# A nanobody against a Lachnospiraceae DUF3168 protein

A glutamine near the end of a helix is the landmark of this site on the target, a DUF3168 domain-containing protein from Lachnospiraceae. Both its backbone and its side chain are available to the binder, a nanobody. All structures and effects on binding described here are computed, not measured.

Target sequence: MEPQQMLFTYLLTALRGKGYSVYDGALPLEDTPYPFIYLGDSQTVDENRKQVVQGMVYQTIHIWHNKESQRGTVSTIVLDVKMVCRELERQSGWIFSECSSQILPDNTTNKPLMHAVIEAGFKF

Starting nanobody: EVQLVESGGGLVQAGGSLRLSCVASGILVSEHMMAWYRQPPGNERDWVATIILDITFYADSVKGRFTVSRDNAKNTLYLQMNSLEPEDTATYYCWDFKNKIWGQGTLVTVSS

Predicted starting complex, target first:
């Protein structure tokens, strides 16, 4: 199984196992219940080394909520995502690289949205 | 020293079942991402199934017929193989992702 596919499937299954609504591929419909997680772009990047080909795999993870007062809930989901990533590192020996997160307002609907973005990277 | 020891292989008729075991020492199977691979005669090793925590993954060719599981008290990884077909004939290996260690393998032969 390719590392990119393994990472994607692990995240999807582990986050759903924690009770989250997790989507992939096409963006969810406008009536999708909040909060939800969306597994976005994934990417494999080779590192240039003389004698060793090393790889990185990245998965972008989006978290959406429709209530500004629920910033603490979004932060909890971000922490759960990071914990799921740390558990993969602990059990597989893949190295979990820097994980960044941002909470951004989004006004693409008639109501304000909270949007967190996590870029999860693993060296395999 | 980490060791993985497979057993439970043998000769079985098509449509039959076998359960393979992989007894681990030097690690806890509950704390390692583990897999089963198989090597058909004259071919490369093919991925069969993976387990991490309570999450399992299967190759399309075995999905619905094979089940990976473990018994943490016995520190043992299992592969339950049902509805066996002659194409399942191979040496089966367990694999520890973290230490990158194979077991010795156990031969499964499925006769038609």
């Amino acid at each position: 199984m390719e590392p990119q596919q393994m990472l994607f499937t692990y995240l999807l299954t582990a986050l759903r196992g924690k009770g989250y609504s997790v989507y992939d591929g096409a963006l969810p419909l406008e009536d999708t219940p909040y909060p939800f997680i969306y597994l976005g772009d994934s990417q494999t990047v080779d590192e240039n080394r003389k004698q060793v080909v090393q790889g990185m795999v990245y998965q972008t993870i989006h978290i959406w909520h429709n209530k500004e007062s629920q910033r603490g809930t979004v932060s909890t989901i971000v922490l759960d995502v990071k914990m799921v990533c740390r558990e993969l590192e602990r059990q597989s020996g893949w190295i979990f690289s820097e994980c960044s997160s941002q909470i951004l307002p989004d006004n693409t609907t008639n109501k304000p949205l909270m949007h967190a973005v996590i870029e999860a990277g693993f060296k395999f | 020293e980490v060791q993985l020891v497979e057993s439970g292989g043998g000769l079985v008729q098509a449509g039959g079942s076998l359960r393979l075991s992989c007894v681990a020492s030097g690690i806890l199977v509950s704390e390692h991402m583990m897999a089963w691979y198989r090597q058909p005669p004259g071919n490369e090793r093919d991925w069969v199934a993976t387990i991490i925590l309570d999450i399992t993954f299967y190759a399309d060719s075995v999905k619905g017929r094979f089940t990976v599981s473990r018994d943490n008290a016995k520190n043992t990884l299992y592969l339950q193989m049902n509805s066996l077909e002659p194409e399942d004939t191979a040496t089966y290996y367990c694999w520890d992702f973290k230490n990158k260690i194979w077991g010795q393998g156990t031969l499964v032969t499925v006769s038609s």

Numbering is sequential along each chain, with no antibody scheme applied. The glutamine is target Gln91, and its backbone hydrogen-bonds to that of Met33 in the binder's CDR1. The binder's CDR2 spreads from Gln91 to a second target helix bearing Tyr10, while CDR3 sits beside target Arg90 and Ser92. Each variant adds one mutation to the incumbent, the best design so far.

1. It would seem that Ile52Val leaves predicted affinity where it was. The shorter CDR2 side chain gives up target Leu88 but still rests against Tyr10 and Gln91, and binder Leu53 and Phe57 pick up contacts nearby. The starting design remains the incumbent.

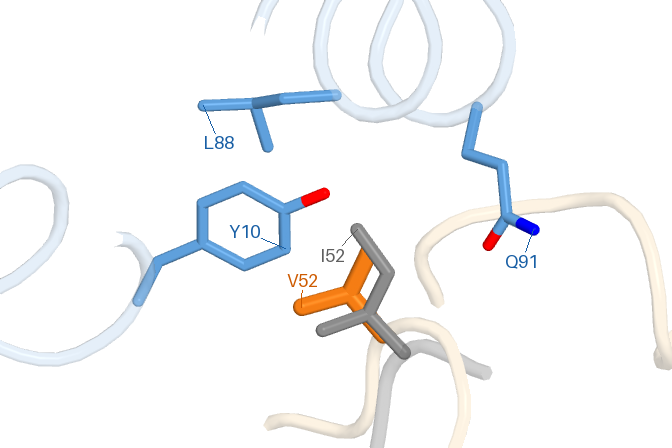
Ile52Val beside target Tyr10, Leu88 and Gln91, with the old side chain gray, the new one orange and target residues blue. Dashes in these pictures mark polar contacts in a single prediction; the discussion ignores those that don't recur across predictions.

2. The Phe97Arg variant is expected to bind less tightly than the incumbent. In CDR3, arginine abandons phenylalanine's contact with target Met6 and hydrogen-bonds to the Ser92 backbone. Even a new salt bridge between binder Glu31 and target Arg90 does not compensate. A long, positively charged side chain may be a poor fit here, and the mutation is dropped.

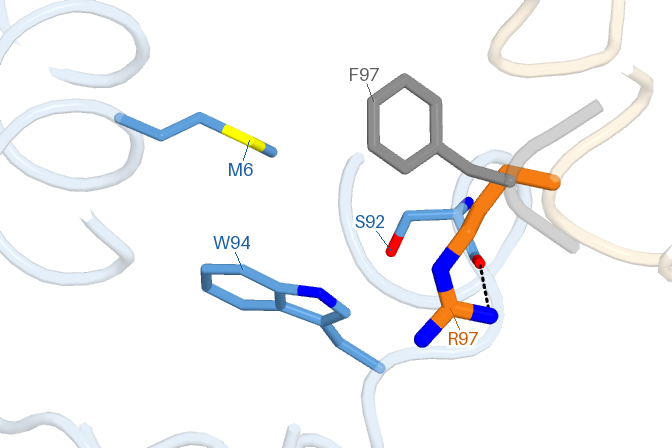
Phe97Arg with target Met6, Ser92 and Trp94.

3. Lys98Arg makes no real difference to predicted complex formation and is set aside. Both CDR3 side chains hydrogen-bond to the backbone of target Arg90. The arginine variant adds a backbone bond with Ser92 and a salt bridge from binder Glu31 to Arg90, but also brings like charges together, so the effects may cancel.

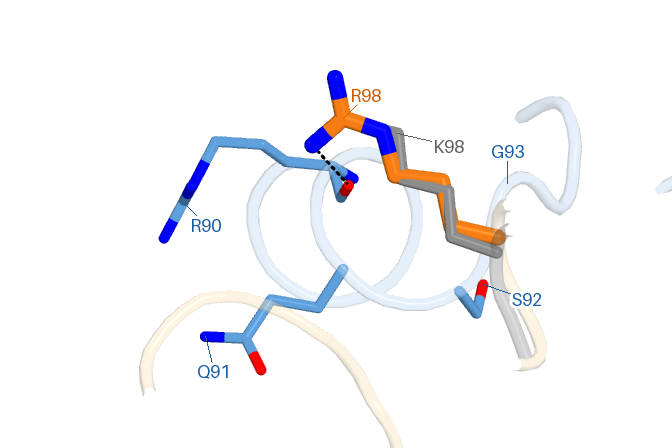
Lys98Arg with target Arg90, Gln91, Ser92 and Gly93.

4. Compared with the incumbent, Phe97Ser is computed to be neutral for binding. Like arginine, serine loses target Met6 and hydrogen-bonds to the Ser92 backbone. The aromatic ring therefore looks dispensable, and arginine's penalty more likely reflects its own length or charge. Phe97 stays for now.

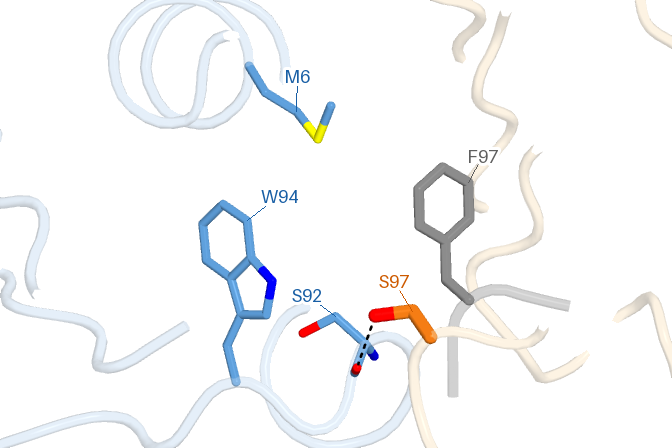
Phe97Ser with target Met6, Ser92 and Trp94.

5. Given Ile52Phe, the model expects diminished binding. The ring touches target Tyr10 and Leu88 but loses Gln91, which valine retains. Binder Met33, Ile55 and Phe57 also shed contacts, although the same losses are harmless in variant 4. The ring is probably too bulky to sit well between the helices, and Ile52 is kept.

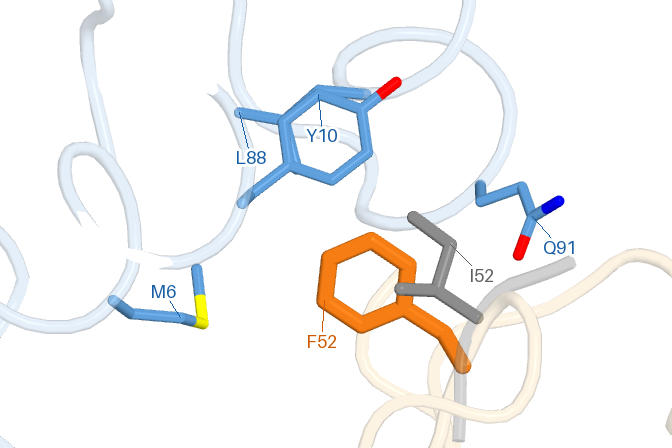
Ile52Phe among target Met6, Tyr10, Leu88 and Gln91.

6. Ser30Pro appears to leave modelled affinity unchanged. Serine and proline alike only graze target Gln91, so this CDR1 position has little to gain or lose directly. The incumbent stands.

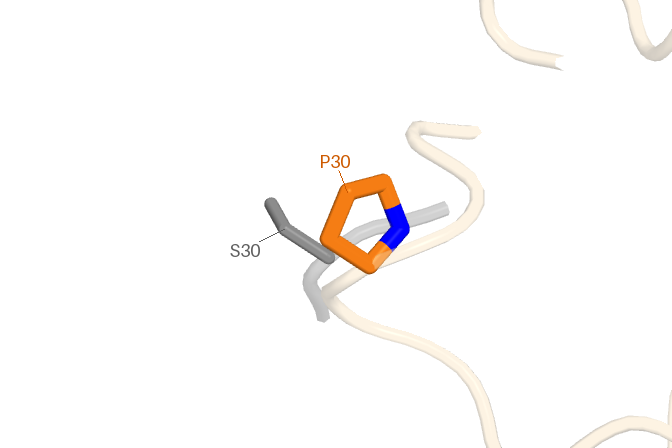
Ser30Pro, with no target residue near enough to draw.

7. The Leu53Phe variant is predicted to hold the target less tightly than the incumbent. Leucine in CDR2 leans on target Gln91, and phenylalanine extends that footprint to Tyr10 and Glu87. The contacts do not explain the loss, a reminder that touching more residues need not mean fitting better. The mutation is discarded.

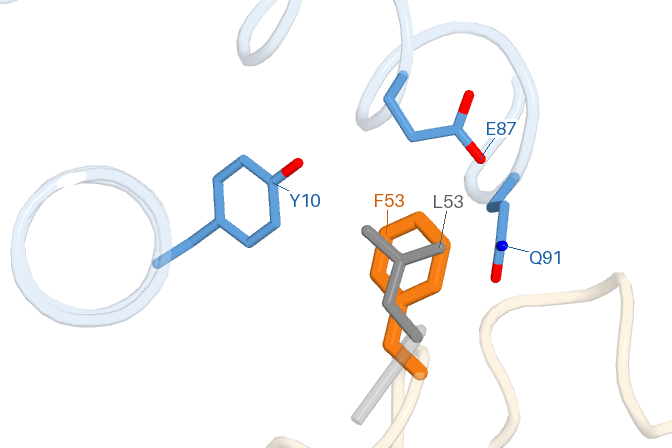
Leu53Phe with target Tyr10, Glu87 and Gln91.

8. For Phe97Glu, the predicted consequence is a gain in binding. Glutamate stays against target Ser92 and trades the Met6 contact for a hydrogen bond to Trp94, whose indole NH is a natural partner for a carboxylate. Neither arginine nor serine makes this bond, so it is a plausible source of the gain. Binder Phe57 meanwhile reaches Met6, and Lys98 replaces Met33 in lying against Gln91. This variant becomes the incumbent.

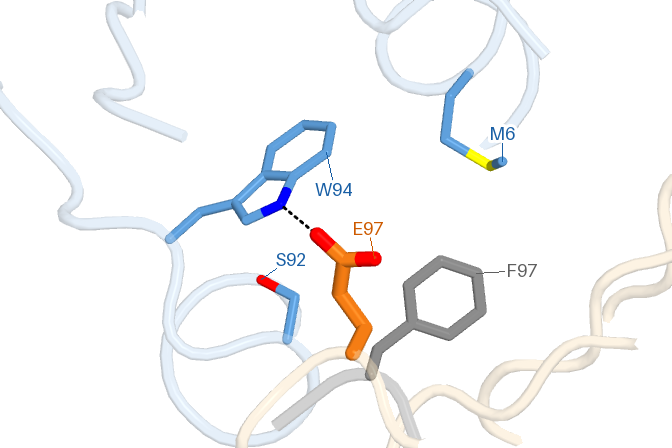
Phe97Glu with target Met6, Ser92 and Trp94.

9. Against the new incumbent, Ile55Asp comes out level in computed binding. Isoleucine in CDR2 covers target Tyr10, Thr13 and Ala14, whereas aspartate touches only Thr13. Tolerance of so large a chemical change suggests an edge position where a charge can remain in water. Ile55 is retained.

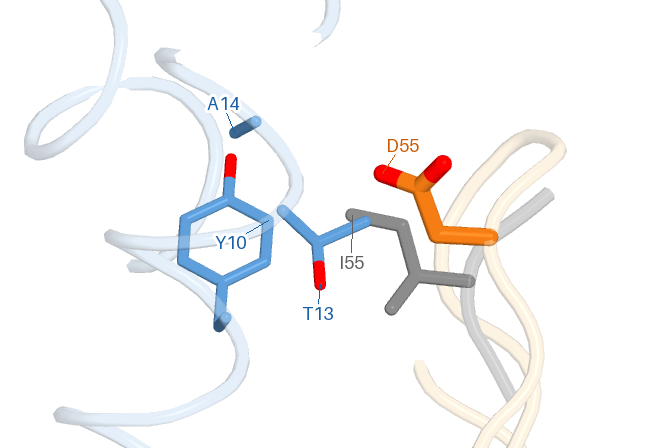
Ile55Asp beside target Tyr10, Thr13 and Ala14.

10. With Met33Ile, the model expects sharply diminished binding. The backbone hydrogen bond to target Gln91 survives, but the side chain no longer reaches Met6. Binder Ile52 picks up Met6 while losing Leu88 and Gln91, and Phe57 also comes off Met6. Methionine's long, flexible chain probably fills a space that shorter, branched isoleucine cannot, with knock-on effects for CDR2. Met33 stays.

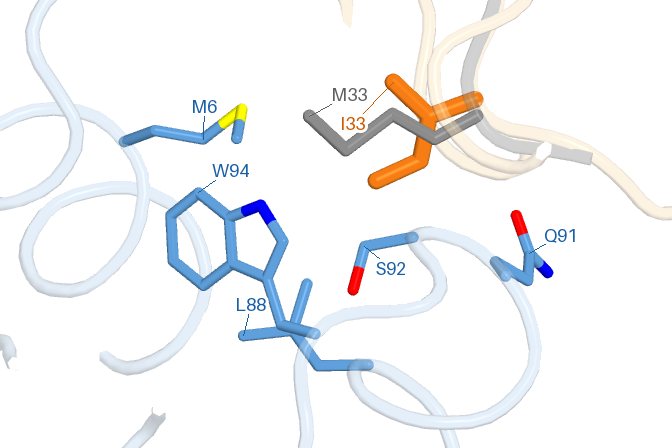
Met33Ile among target Met6, Leu88, Gln91, Ser92 and Trp94.

11. His32Tyr seems to lower predicted affinity and is not kept. Either ring at this CDR1 position only skims target Gln91. Elsewhere, binder Lys98 loses its contact with Gln91 and Leu53 gains one with Tyr10, but these small shifts offer no clear explanation.

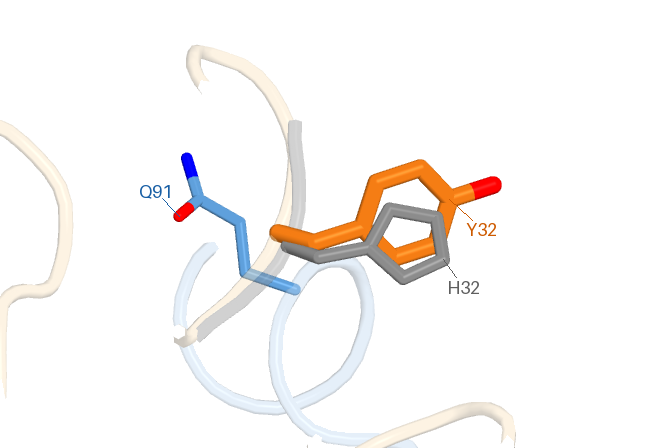
His32Tyr near target Gln91.

12. The Glu97Leu variant is expected to bind more weakly than the incumbent. Leucine still meets target Ser92 but cannot hydrogen-bond to Trp94, and no other contact changes. This supports the inference that glutamate's advantage lies in its polar tip. Glu97 is carried forward.

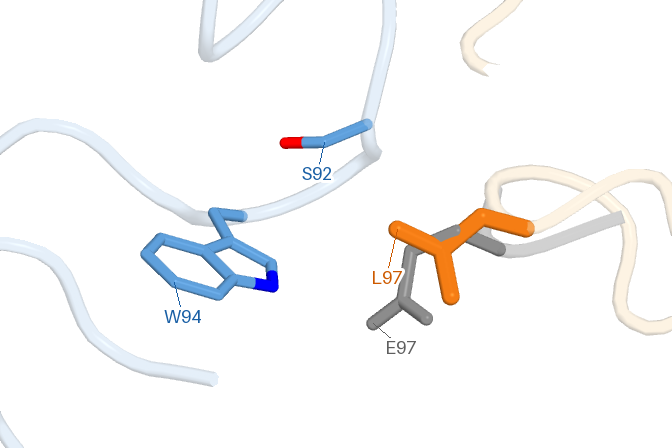
Glu97Leu with target Ser92 and Trp94.

13. Ile52Val, now alongside Glu97, again has no appreciable effect on predicted binding. This time valine keeps only target Gln91, while binder Leu53 takes up Tyr10 and Met33 reaches Trp94. Neighbors may be covering for the smaller side chain. The incumbent is unchanged.

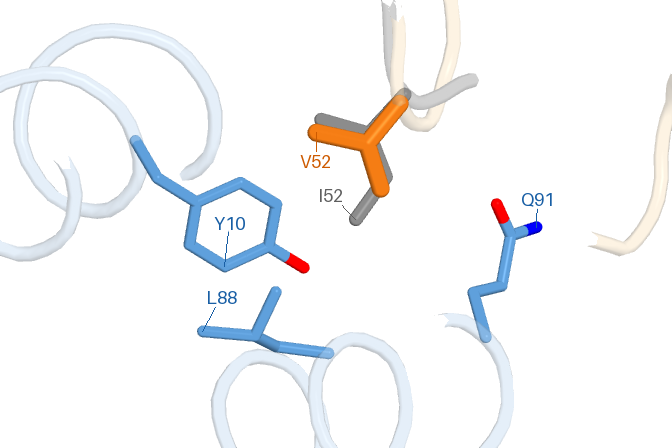
Ile52Val in the Glu97 background, with target Tyr10, Leu88 and Gln91.

14. Set against the incumbent, Ser30Thr computes as flat for binding. Threonine's extra methyl group leaves the binder residue at the same glancing distance from target Gln91. As with proline, there is no reason to replace Ser30.

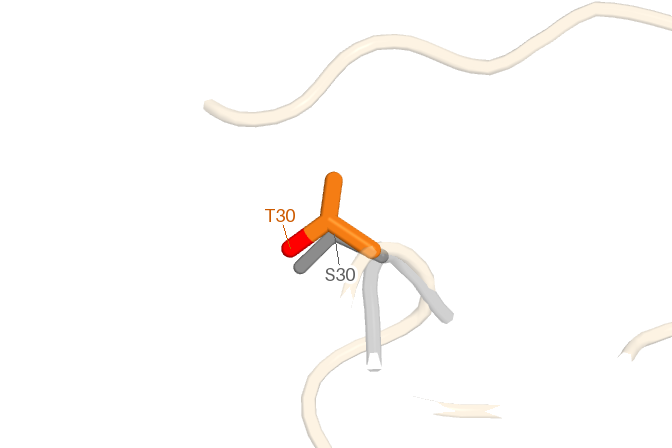
Ser30Thr, with no target residue within drawing range.

15. Given Ile52Leu, the model expects essentially unaltered binding. Leucine preserves the contacts with target Tyr10, Leu88 and Gln91, though binder Ile55 slips off Ala14 and Lys98 off Gln91. Aliphatic character and moderate size seem to matter more than branching here. Ile52 remains.

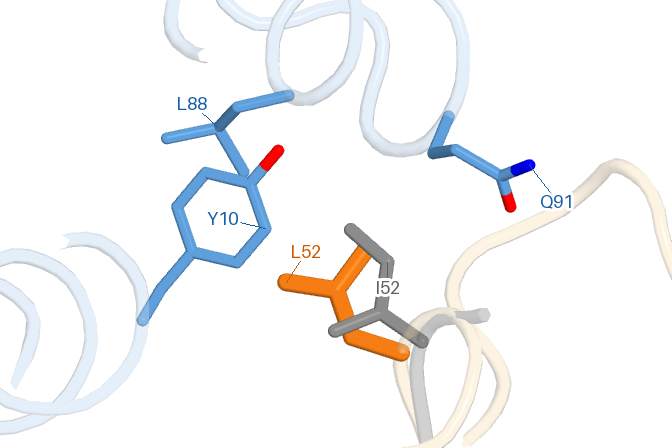
Ile52Leu among target Tyr10, Leu88 and Gln91.

16. Leu53Arg appears to leave predicted affinity about where it was. In this incumbent, leucine touches target Glu87 as well as Gln91, and arginine keeps both while forming a salt bridge with Glu87. Such a pair may barely repay the cost of shedding water, and binder Ile52 also loses target Leu88. The mutation is not adopted.

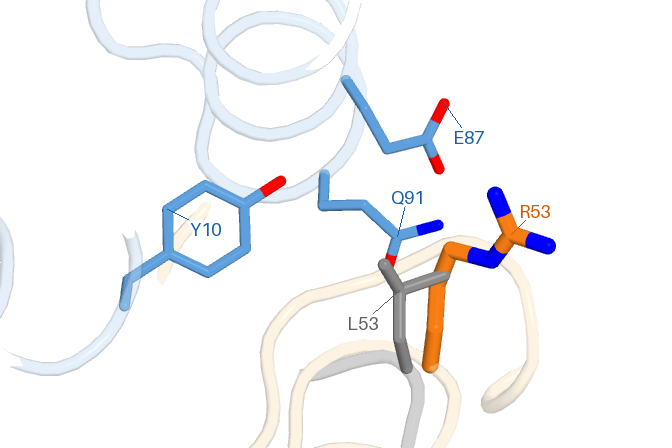
Leu53Arg with target Tyr10, Glu87 and Gln91.

17. The Phe57Pro variant is predicted to bind more tightly than the incumbent. Proline in CDR2 keeps target Met1 and Met6 but relinquishes Thr9 and Tyr10, while binder Met33 regains side-chain contact with Gln91 and Lys98 loses it. The smaller footprint does not itself explain a gain. Proline may stiffen the backbone or relieve crowding, though neither is established. The mutation is kept.

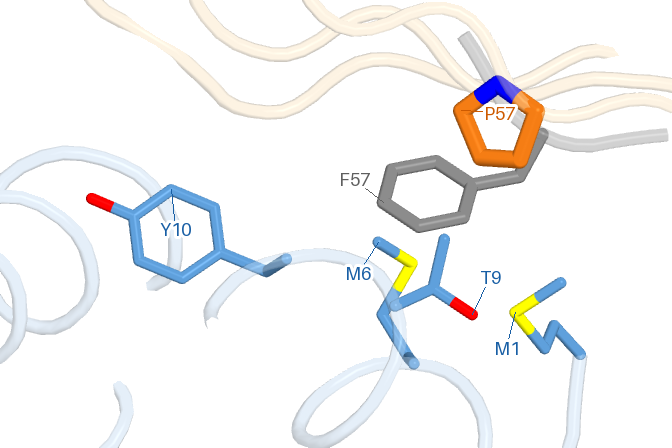
Phe57Pro with target Met1, Met6, Thr9 and Tyr10.

The best design overall is Phe57Pro/Phe97Glu. It is predicted to bind better than the starting nanobody, and its interface is modelled with confidence.

Final nanobody: EVQLVESGGGLVQAGGSLRLSCVASGILVSEHMMAWYRQPPGNERDWVATIILDITPYADSVKGRFTVSRDNAKNTLYLQMNSLEPEDTATYYCWDEKNKIWGQGTLVTVSS

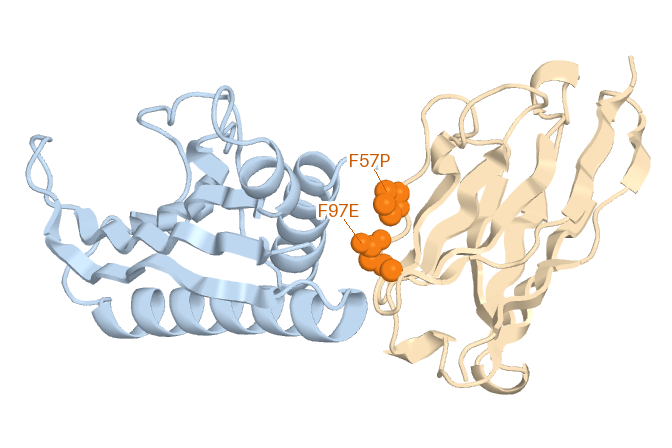
The final complex, with the target pale blue, the binder pale orange and the mutated side chains as orange spheres.

For this target, the predictions favor a nonpolar center with well-placed hydrogen bonds beside it. Binder position 33 appears most sensitive: methionine spans target Met6, Gln91 and Ser92 while pairing with the Gln91 backbone. Position 52 suits a moderate aliphatic side chain, whether isoleucine, leucine or valine, facing Tyr10, Leu88 and Gln91. Compact proline is preferred to phenylalanine at position 57, next to target Met1 and Met6.

In CDR3, the predictions favor glutamate at position 97 to accept a hydrogen bond from target Trp94, with lysine or arginine at 98 bonding to the Arg90 backbone. Binder positions 30 and 55 tolerate the changes tried, and 53 takes leucine or arginine about equally well. The models argue against phenylalanine at 52 or 53, tyrosine at 32, arginine or leucine at 97 and, most strongly, isoleucine in place of Met33.